# Mutations in a minibinder against adenine phosphoribosyltransferase

The target is adenine phosphoribosyltransferase from a Chloroflexota bacterium: MIMDIKSYIRYVDNYPSSGILFRDITPLIYSPKVFKYIIDKLCDHINPSEIDVICSIDSRGFIFGAPVSYKLSIPFVLLRKKGKLPPDVYSSNYQLEYGSSTLELSRNLVSINSNVALIDDLLATGGSALAANDLISKSGSLVKNFLFVIELLELNGRKKLPKNSNVFTVVED

The starting design is a 67-residue minibinder: DDDGLLSSTRMQVLFMEMMEHVEDQLDDEQKRRLMRDFDDAVTALGGKVTKKQFIRQFDAALEKVKQ

Backbone model:
Amino acid sequence: MIMDIKSYIRYVDNYPSSGILFRDITPLIYSPKVFKYIIDKLCDHINPSEIDVICSIDSRGFIFGAPVSYKLSIPFVLLRKKGKLPPDVYSSNYQLEYGSSTLELSRNLVSINSNVALIDDLLATGGSALAANDLISKSGSLVKNFLFVIELLELNGRKKLPKNSNVFTVVED
Amino acid sequence: DDDGLLSSTRMQVLFMEMMEHVEDQLDDEQKRRLMRDFDDAVTALGGKVTKKQFIRQFDAALEKVKQ
């Protein structure tokens, strides 16, 4: 059965401010049938014999990465914003369209030469995914799979991601 | 990019980045004032702004609430 995931996204015009189209994804995780479908689709695009670690970006990525890690019995690692992890960490600064941000990864979790699947809720500009990729590279490992629930096609984030990686998105919006 | 009007989708993404950047610096009252002043400013422009205008209005509202 093909599920129309996009129909569950609640679109709110001019929220929280004039001109903005807010995408409320709460129905995607509230509905057990929809949530299960999303997790199963993500799992279908991860080969457990080839992926050593699941990583997700703080904090909405955790919502989807944790169930995938559980279902596939693959270790789960958090990429967190600056100051949220105890030392020692790898860190990566990245530029946003507004300001900059820092992601951190605990040392000693991802073994050198590991294959990583990165899971996040949204592929927009691709900036945070690139920052996560830089962190994993600093640890001596490779992001082999990039997986997202929603892709915002007009922002072309997919094109920023490494050519050698596989990119999967559940819904194109 | 800086030259054209932002789509509503791009406004959402940019707004999320802007709020994430400052949310740890502001208490709840400052956030409410920021949101109100920013919304008023964008509304005054007809809800149609370039990236530079969008950021400029946010920065102005942010500076005001930090005074």
């Amino acid at each position: 059965m093909i599920m129309d995931i996009k129909s569950y996204i609640r679109y709110v015009d001019n929220y929280p401010s004039s001109g903005i189209l807010f995408r409320d994804i709460t129905p995607l995780i509230y509905s057990p049938k929809v949530f299960k479908y999303i997790i199963d689709k993500l799992c279908d695009h991860i080969n457990p014999s080839e992926i050593d670690v699941i990583c997700s970006i703080d904090s909405r990525g955790f919502i989807f990465g944790a169930p995938v890690s559980y279902k596939l019995s693959i270790p789960f690692v958090l990429l967190r914003k600056k100051g949220k992890l105890p030392p020692d960490v790898y860190s990566s600064n990245y530029q946003l369209e507004y300001g900059s941000s820092t992601l951190e990864l605990s040392r000693n979790l991802v073994s050198i030469n590991s294959n990583v699947a990165l899971i996040d809720d949204l592929l927009a500009t691709g900036g945070s995914a690139l920052a996560a990729n830089d962190l994993i590279s600093k640890s001596g490992s490779l992001v082999k799979n990039f997986l997202f629930v929603i892709e915002l096609l007009e922002l072309n984030g997919r094109k920023k991601l490494p050519k050698n990686s596989n990119v999967f998105t559940v819904v194109e919006d | 990019d800086d030259d054209g009007l932002l789509s509503s989708t791009r406004m959402q993404v940019l707004f999320m980045e802007m709020m994430e950047h400052v949310e740890d610096q502001l208490d709840d009252e400052q956030k409410r004032r920021l949101m109100r002043d920013f919304d008023d400013a964008v509304t005054a422009l007809g809800g149609k702004v370039t990236k530079k205008q969008f950021i400029r209005q946010f920065d102005a509202a942010l500076e005001k609430v930090k005074q």

Binder helix 1 lies across the target's I20–R23 strand, A124, E154 and L155, and reaches the target's K81 and L96–S100. Helix 2 meets the target's P16–S18 loop, while helix 3 faces target E97 and Y98. All structures and binding effects here are computed, not measured. Each mutant is built on the running best and compared with it.

## S8P

Predicted affinity rises with S8P, which becomes the running best. At the start of helix 1, proline keeps serine's packing and backbone hydrogen bond with target L21. Binder Q12 stops packing on target R23, and binder F54 leaves target I20. With no contact gained, the benefit may come from proline stiffening the backbone in a suitable shape.

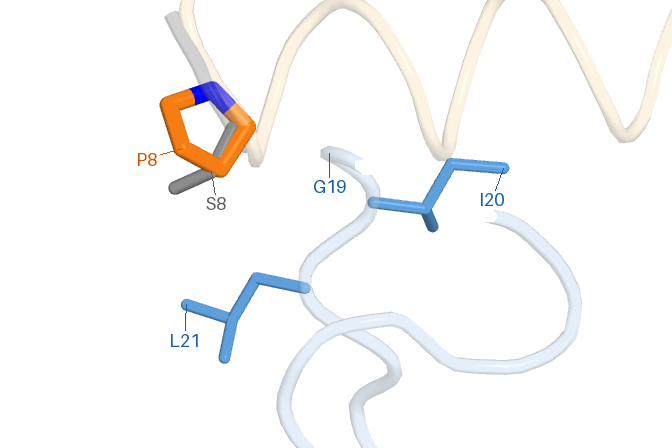
S8P near target G19, I20 and L21, with the old side chain gray, the new one orange and target residues blue. Here and below, any dashes link polar atoms that lie close in one sampled model; the text counts only contacts that most of the models share.

## M18I and D39L

This pair is expected to hurt and is dropped. Isoleucine in helix 1 packs on target Y98 as methionine did. In helix 2, leucine trades aspartate's side-chain hydrogen bonds at target S17 and S18 for packing on P16 and a backbone bond to S17. The serine-rich loop may prefer a polar partner, but neither mutation is tested alone.

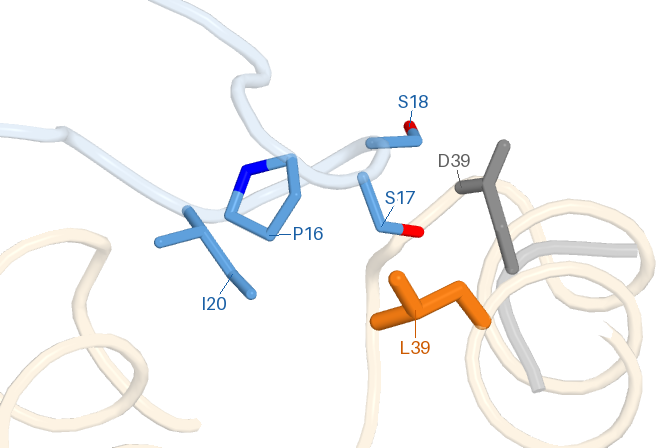
D39L beside target P16, S17, S18 and I20.

## S7G

S7G comes out behind in the prediction and is discarded. Just before helix 1, glycine removes the hydroxyl that hydrogen-bonds to target E154, and probably loosens the backbone. Binder K51 also loses its salt bridge to target E97.

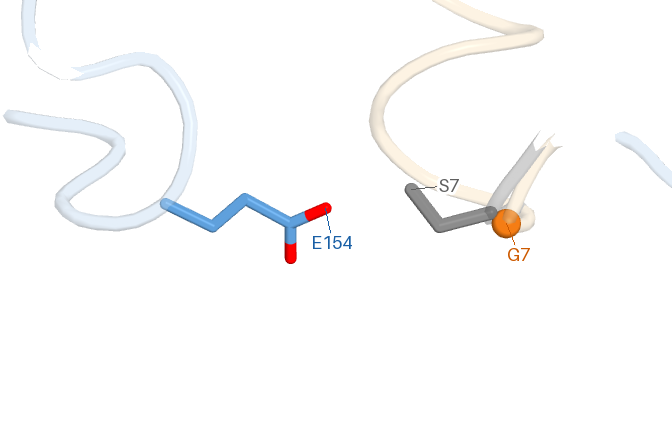
S7G beside target E154.

## Q12N

Q12N is expected to help and joins the running best. The shorter amide in helix 1 still packs on target I20 and L21 but no longer reaches F22. It may fit more easily against this strand, though the contacts alone do not explain the gain.

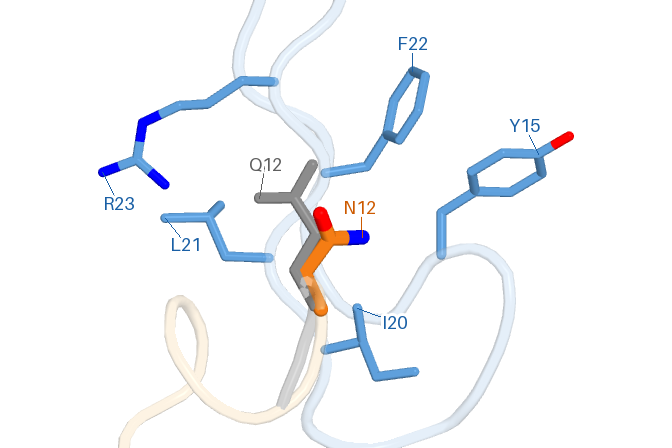
Q12N near target Y15 and I20–R23.

## V13L

Predicted affinity holds steady with V13L, so valine stays. Both side chains pack from helix 1 onto target A124 and L155. This nonpolar patch appears to accept the extra carbon without rewarding it.

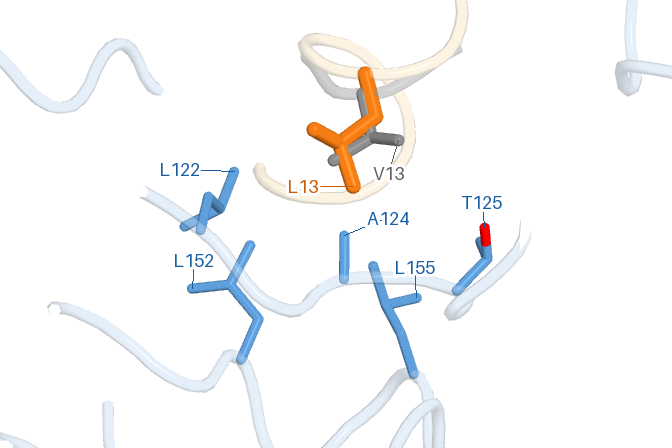
V13L among target L122, A124, T125, L152 and L155.

## P8V and V42A

With P8V and V42A, predicted affinity falls sharply, and neither is kept. Valine at binder position 8 packs on target L21 but loses the backbone hydrogen bond, while binder T9 detaches from target R23. Alanine in helix 2 still touches target S18. The changes suggest a disturbed start to helix 1, although V42A may contribute.

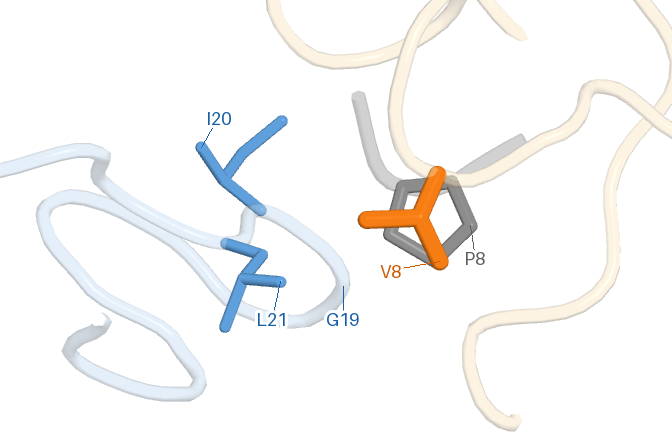
P8V beside target G19, I20 and L21.

## G47I

G47I is expected to hurt, and glycine is retained. This binder loop residue only grazes target S18 and G19, and isoleucine makes no lasting contact. A branched side chain may strain a turn suited to glycine, which might also account for binder H21 losing its hydrogen bond to target S100.

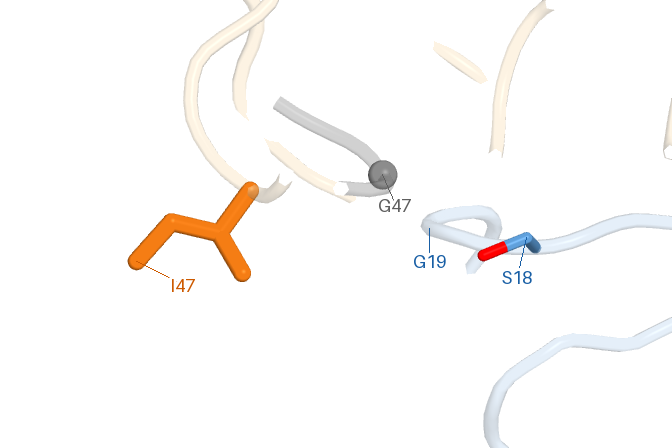
G47I near target S18 and G19.

## H21V and M35I

The mutant with H21V and M35I comes out ahead in the prediction, and both carry forward. Valine in helix 1 keeps histidine's packing on target Y98 and G99 but gives up S100, including the hydrogen bond. Isoleucine in helix 2 replaces methionine against target P16, and binder E20 gains a hydrogen bond to target Y94. Compact nonpolar side chains may suit these ring-bearing surfaces, but the credit cannot be divided.

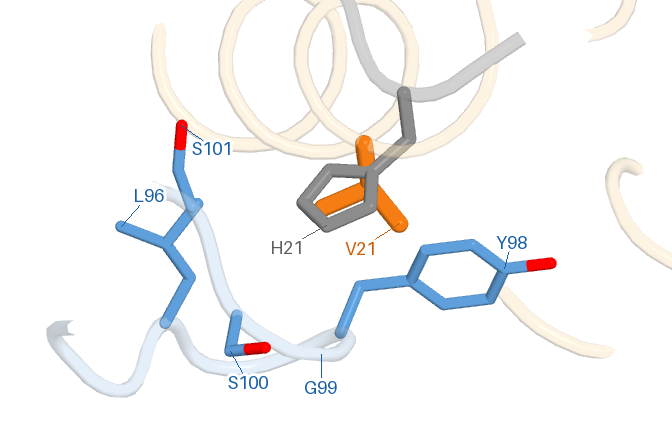
H21V near target L96 and Y98–S101.

## V13P

Predicted affinity falls steeply with V13P, which is rejected. Valine packed on target A124 and L155, but the mutant has no reliable pose from which to read contacts. Proline lacks a backbone amide hydrogen and probably breaks helix 1 at this interior position.

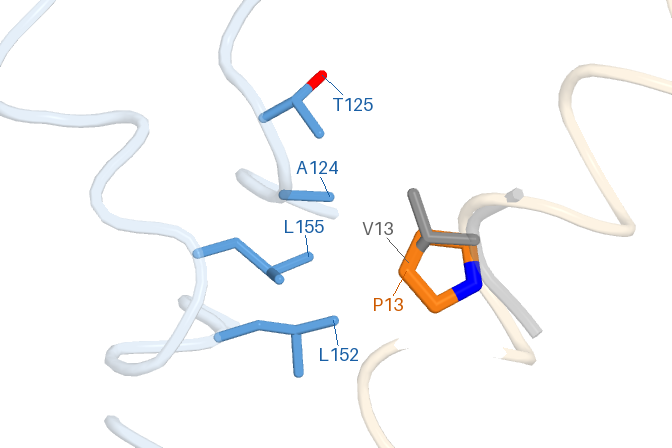
V13P with target A124, T125, L152 and L155.

## E20D

E20D is neutral in the prediction and is not adopted. The shorter acid in helix 1 keeps a hydrogen bond to target S101 and exchanges the one to Y94 for a salt bridge with target K81. These polar interactions may roughly balance.

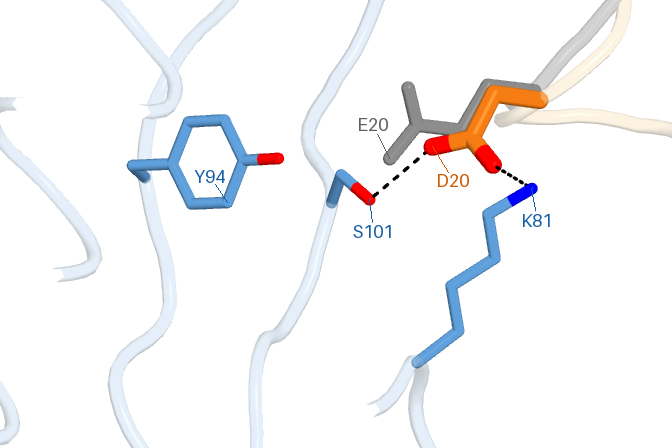
E20D among target K81, Y94 and S101.

## T43S and F54Q

Together, T43S and F54Q are expected to help, and both enter the running best. Position 43 in helix 2 only brushes target S18 before and after, and position 54 in helix 3 has no persistent target contact either way. Elsewhere, binder R10 moves its salt bridge from target E97 to E154 and hydrogen-bonds to that residue's backbone, while binder L14 regains packing on target E97. The benefit is probably indirect and cannot be assigned to either mutation.

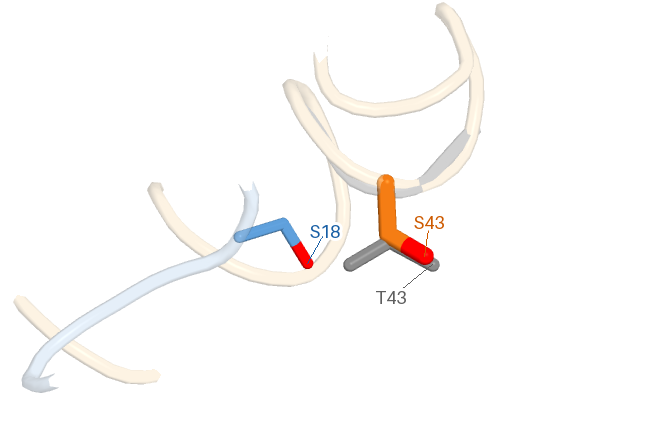
T43S near target S18.

## P8F

P8F comes out far behind in the prediction, so proline stays. Phenylalanine preserves the packing and backbone hydrogen bond with target L21 and adds packing on G19. The contacts therefore do not explain the loss. Since serine also fares worse here, as does the valine-containing pair, proline's rigidity is a plausible common factor.

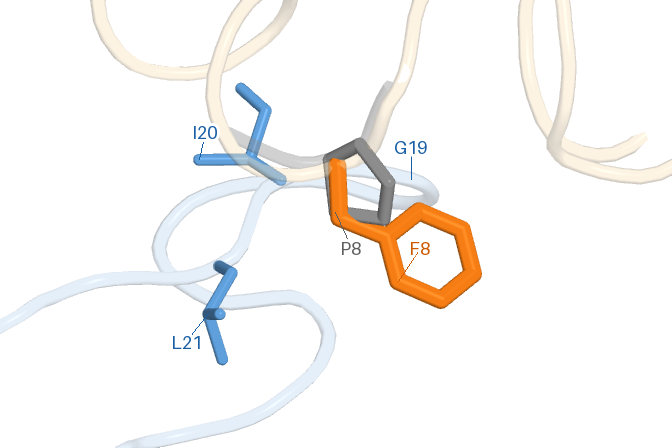
P8F beside target G19, I20 and L21.

## D1N

D1N leaves predicted affinity about the same and is set aside. It removes a charge at the binder's N-terminus, where neither residue holds a contact with the target.

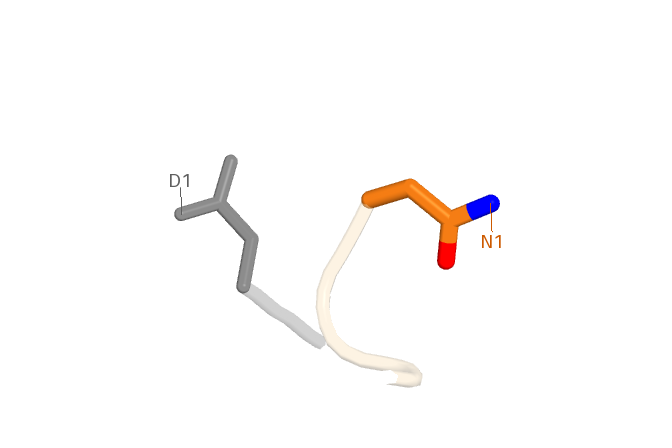
D1N with the old binder laid onto the new pose and no target residue close enough to draw.

## E20D with S43 and Q54 present

On the updated running best, E20D again makes little predicted difference, and glutamate remains. Aspartate once more gives up target Y94, keeps its hydrogen bond to S101 and forms a salt bridge with K81. This polar cluster seems to accept either acid.

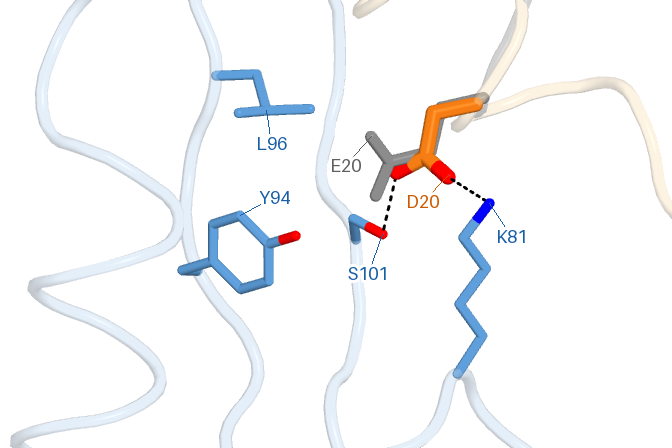
E20D near target K81, Y94, L96 and S101.

## V42H and D59I

Predicted affinity falls with V42H and D59I, and both are discarded. Histidine in helix 2 extends valine's packing on target S18 to S17 and I20, and hydrogen-bonds to the S18 backbone. Isoleucine in helix 3 packs on target E97 and Y98 but loses aspartate's hydrogen bond to Y98. Binder L14, F15 and E17 also lose packing, so either the missing bond or a shifted helix 1 could outweigh the gains.

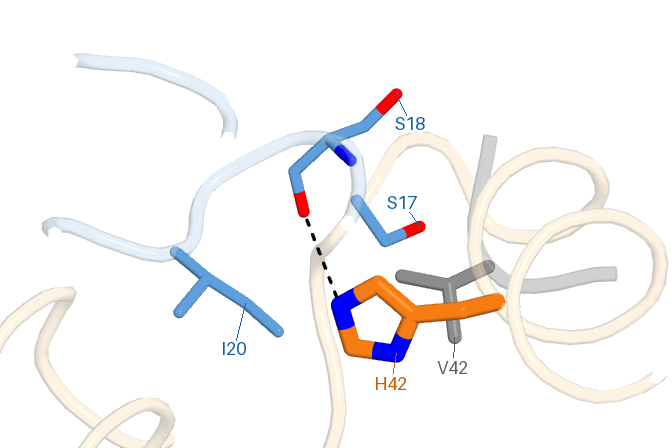
V42H beside target S17, S18 and I20.

## K51R

K51R has no clear effect on predicted affinity and is not kept. Arginine in helix 3 preserves lysine's positive charge, along with its packing and salt bridge on target E97.

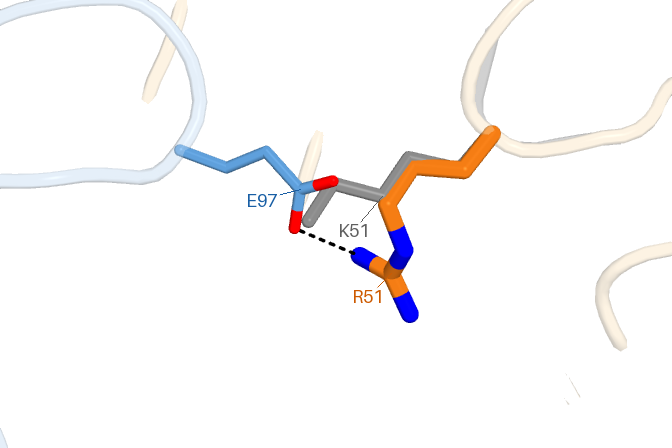
K51R beside target E97.

## K51A

The prediction puts K51A level with the running best, which keeps lysine. Alanine loses the salt bridge and scarcely reaches target E97. That charge pair evidently adds little, perhaps because water competes for both partners.

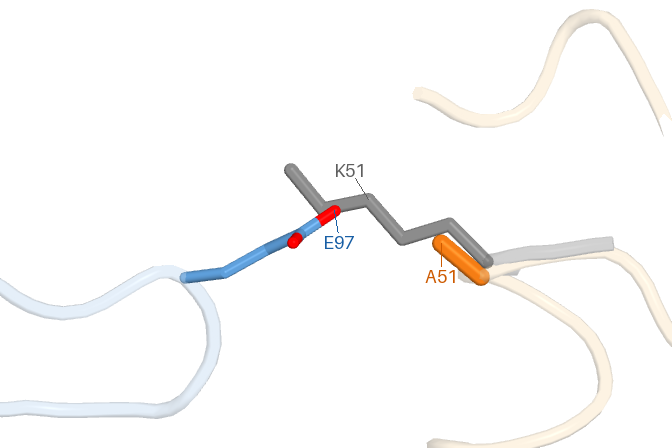
K51A near target E97.

## R10Y and E17Y

R10Y and E17Y together are expected to hurt badly, and neither is retained. In helix 1, tyrosine 10 gives up arginine's salt bridge and hydrogen bond with target E154 and bonds to target E97 instead. Tyrosine 17 relieves a like-charge approach to E97 and bonds to target T125, but loses glutamate's hydrogen bond to the E97 backbone. Lost polar contacts or added aromatic bulk could be responsible, and the pair leaves this unresolved.

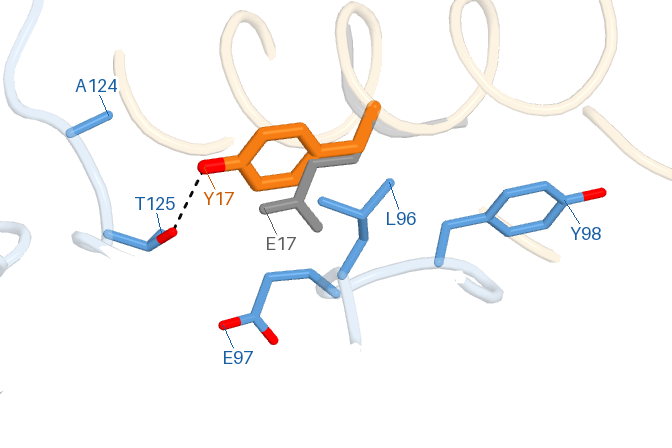
E17Y among target L96, E97, Y98, A124 and T125.

## D40A

Predicted affinity is essentially unchanged by D40A, so aspartate stays. Neither residue engages the target from this helix 2 position, and neighboring binder D39 loses a hydrogen bond to target S18 at no evident cost.

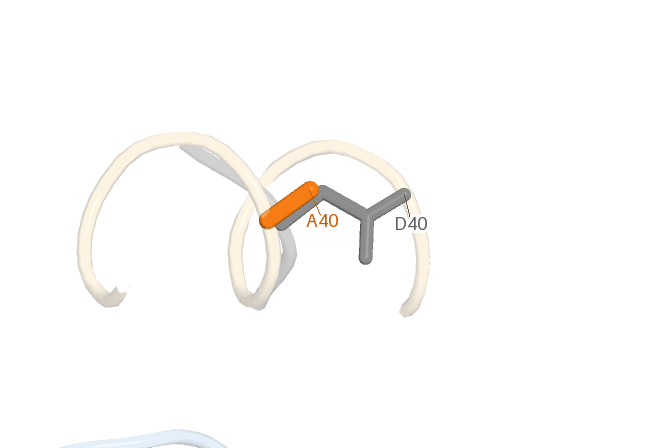
D40A, with no target residue close enough to draw.

## The final design

The overall best carries S8P, Q12N, H21V, M35I, T43S and F54Q. It comes out far ahead of the starting design in the prediction, with a confidently modelled interface.

Its sequence is: DDDGLLSPTRMNVLFMEMMEVVEDQLDDEQKRRLIRDFDDAVSALGGKVTKKQQIRQFDAALEKVKQ

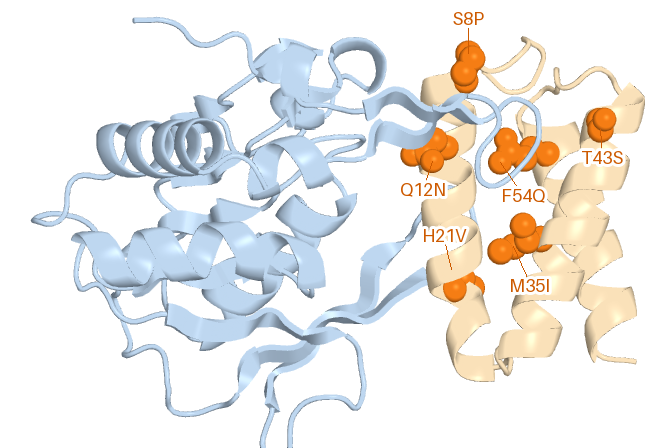
The final complex, with the target pale blue, the binder pale orange and side chains that differ from the start as orange spheres.

## What the target wants from a binder

Helix 1 carries most of the modelled interface. The predictions favor binder S7 donating a hydrogen bond to target E154, a rigid P8 against target L21, and a short amide at position 12 against target I20 and L21. Position 13 takes valine or leucine on target A124 and L155, and position 20 takes either acid near target K81 and S101.

Evidence from paired mutations is less direct. It supports binder R10 at target E154, binder E17 at the target's E97 backbone, and compact nonpolar residues at 21 and 35 against target Y98 and P16. It also favors aspartates at 39 and 59, facing the target's serine loop and Y98, and S43 with Q54 away from the main contacts. Binder M11 and F15 on target I20, and I55 and F58 on target Y98, supply nonpolar packing but are untested. Binder positions 1, 40 and 51 tolerate the changes tried.

The predictions disfavor proline inside helix 1 at position 13, glycine at 7, phenylalanine at 8, isoleucine in the turn at 47, and tyrosines at 10 and 17 together. Extra contacts alone do not reliably raise predicted affinity, and preserving the shape and placement of helix 1 appears to matter more.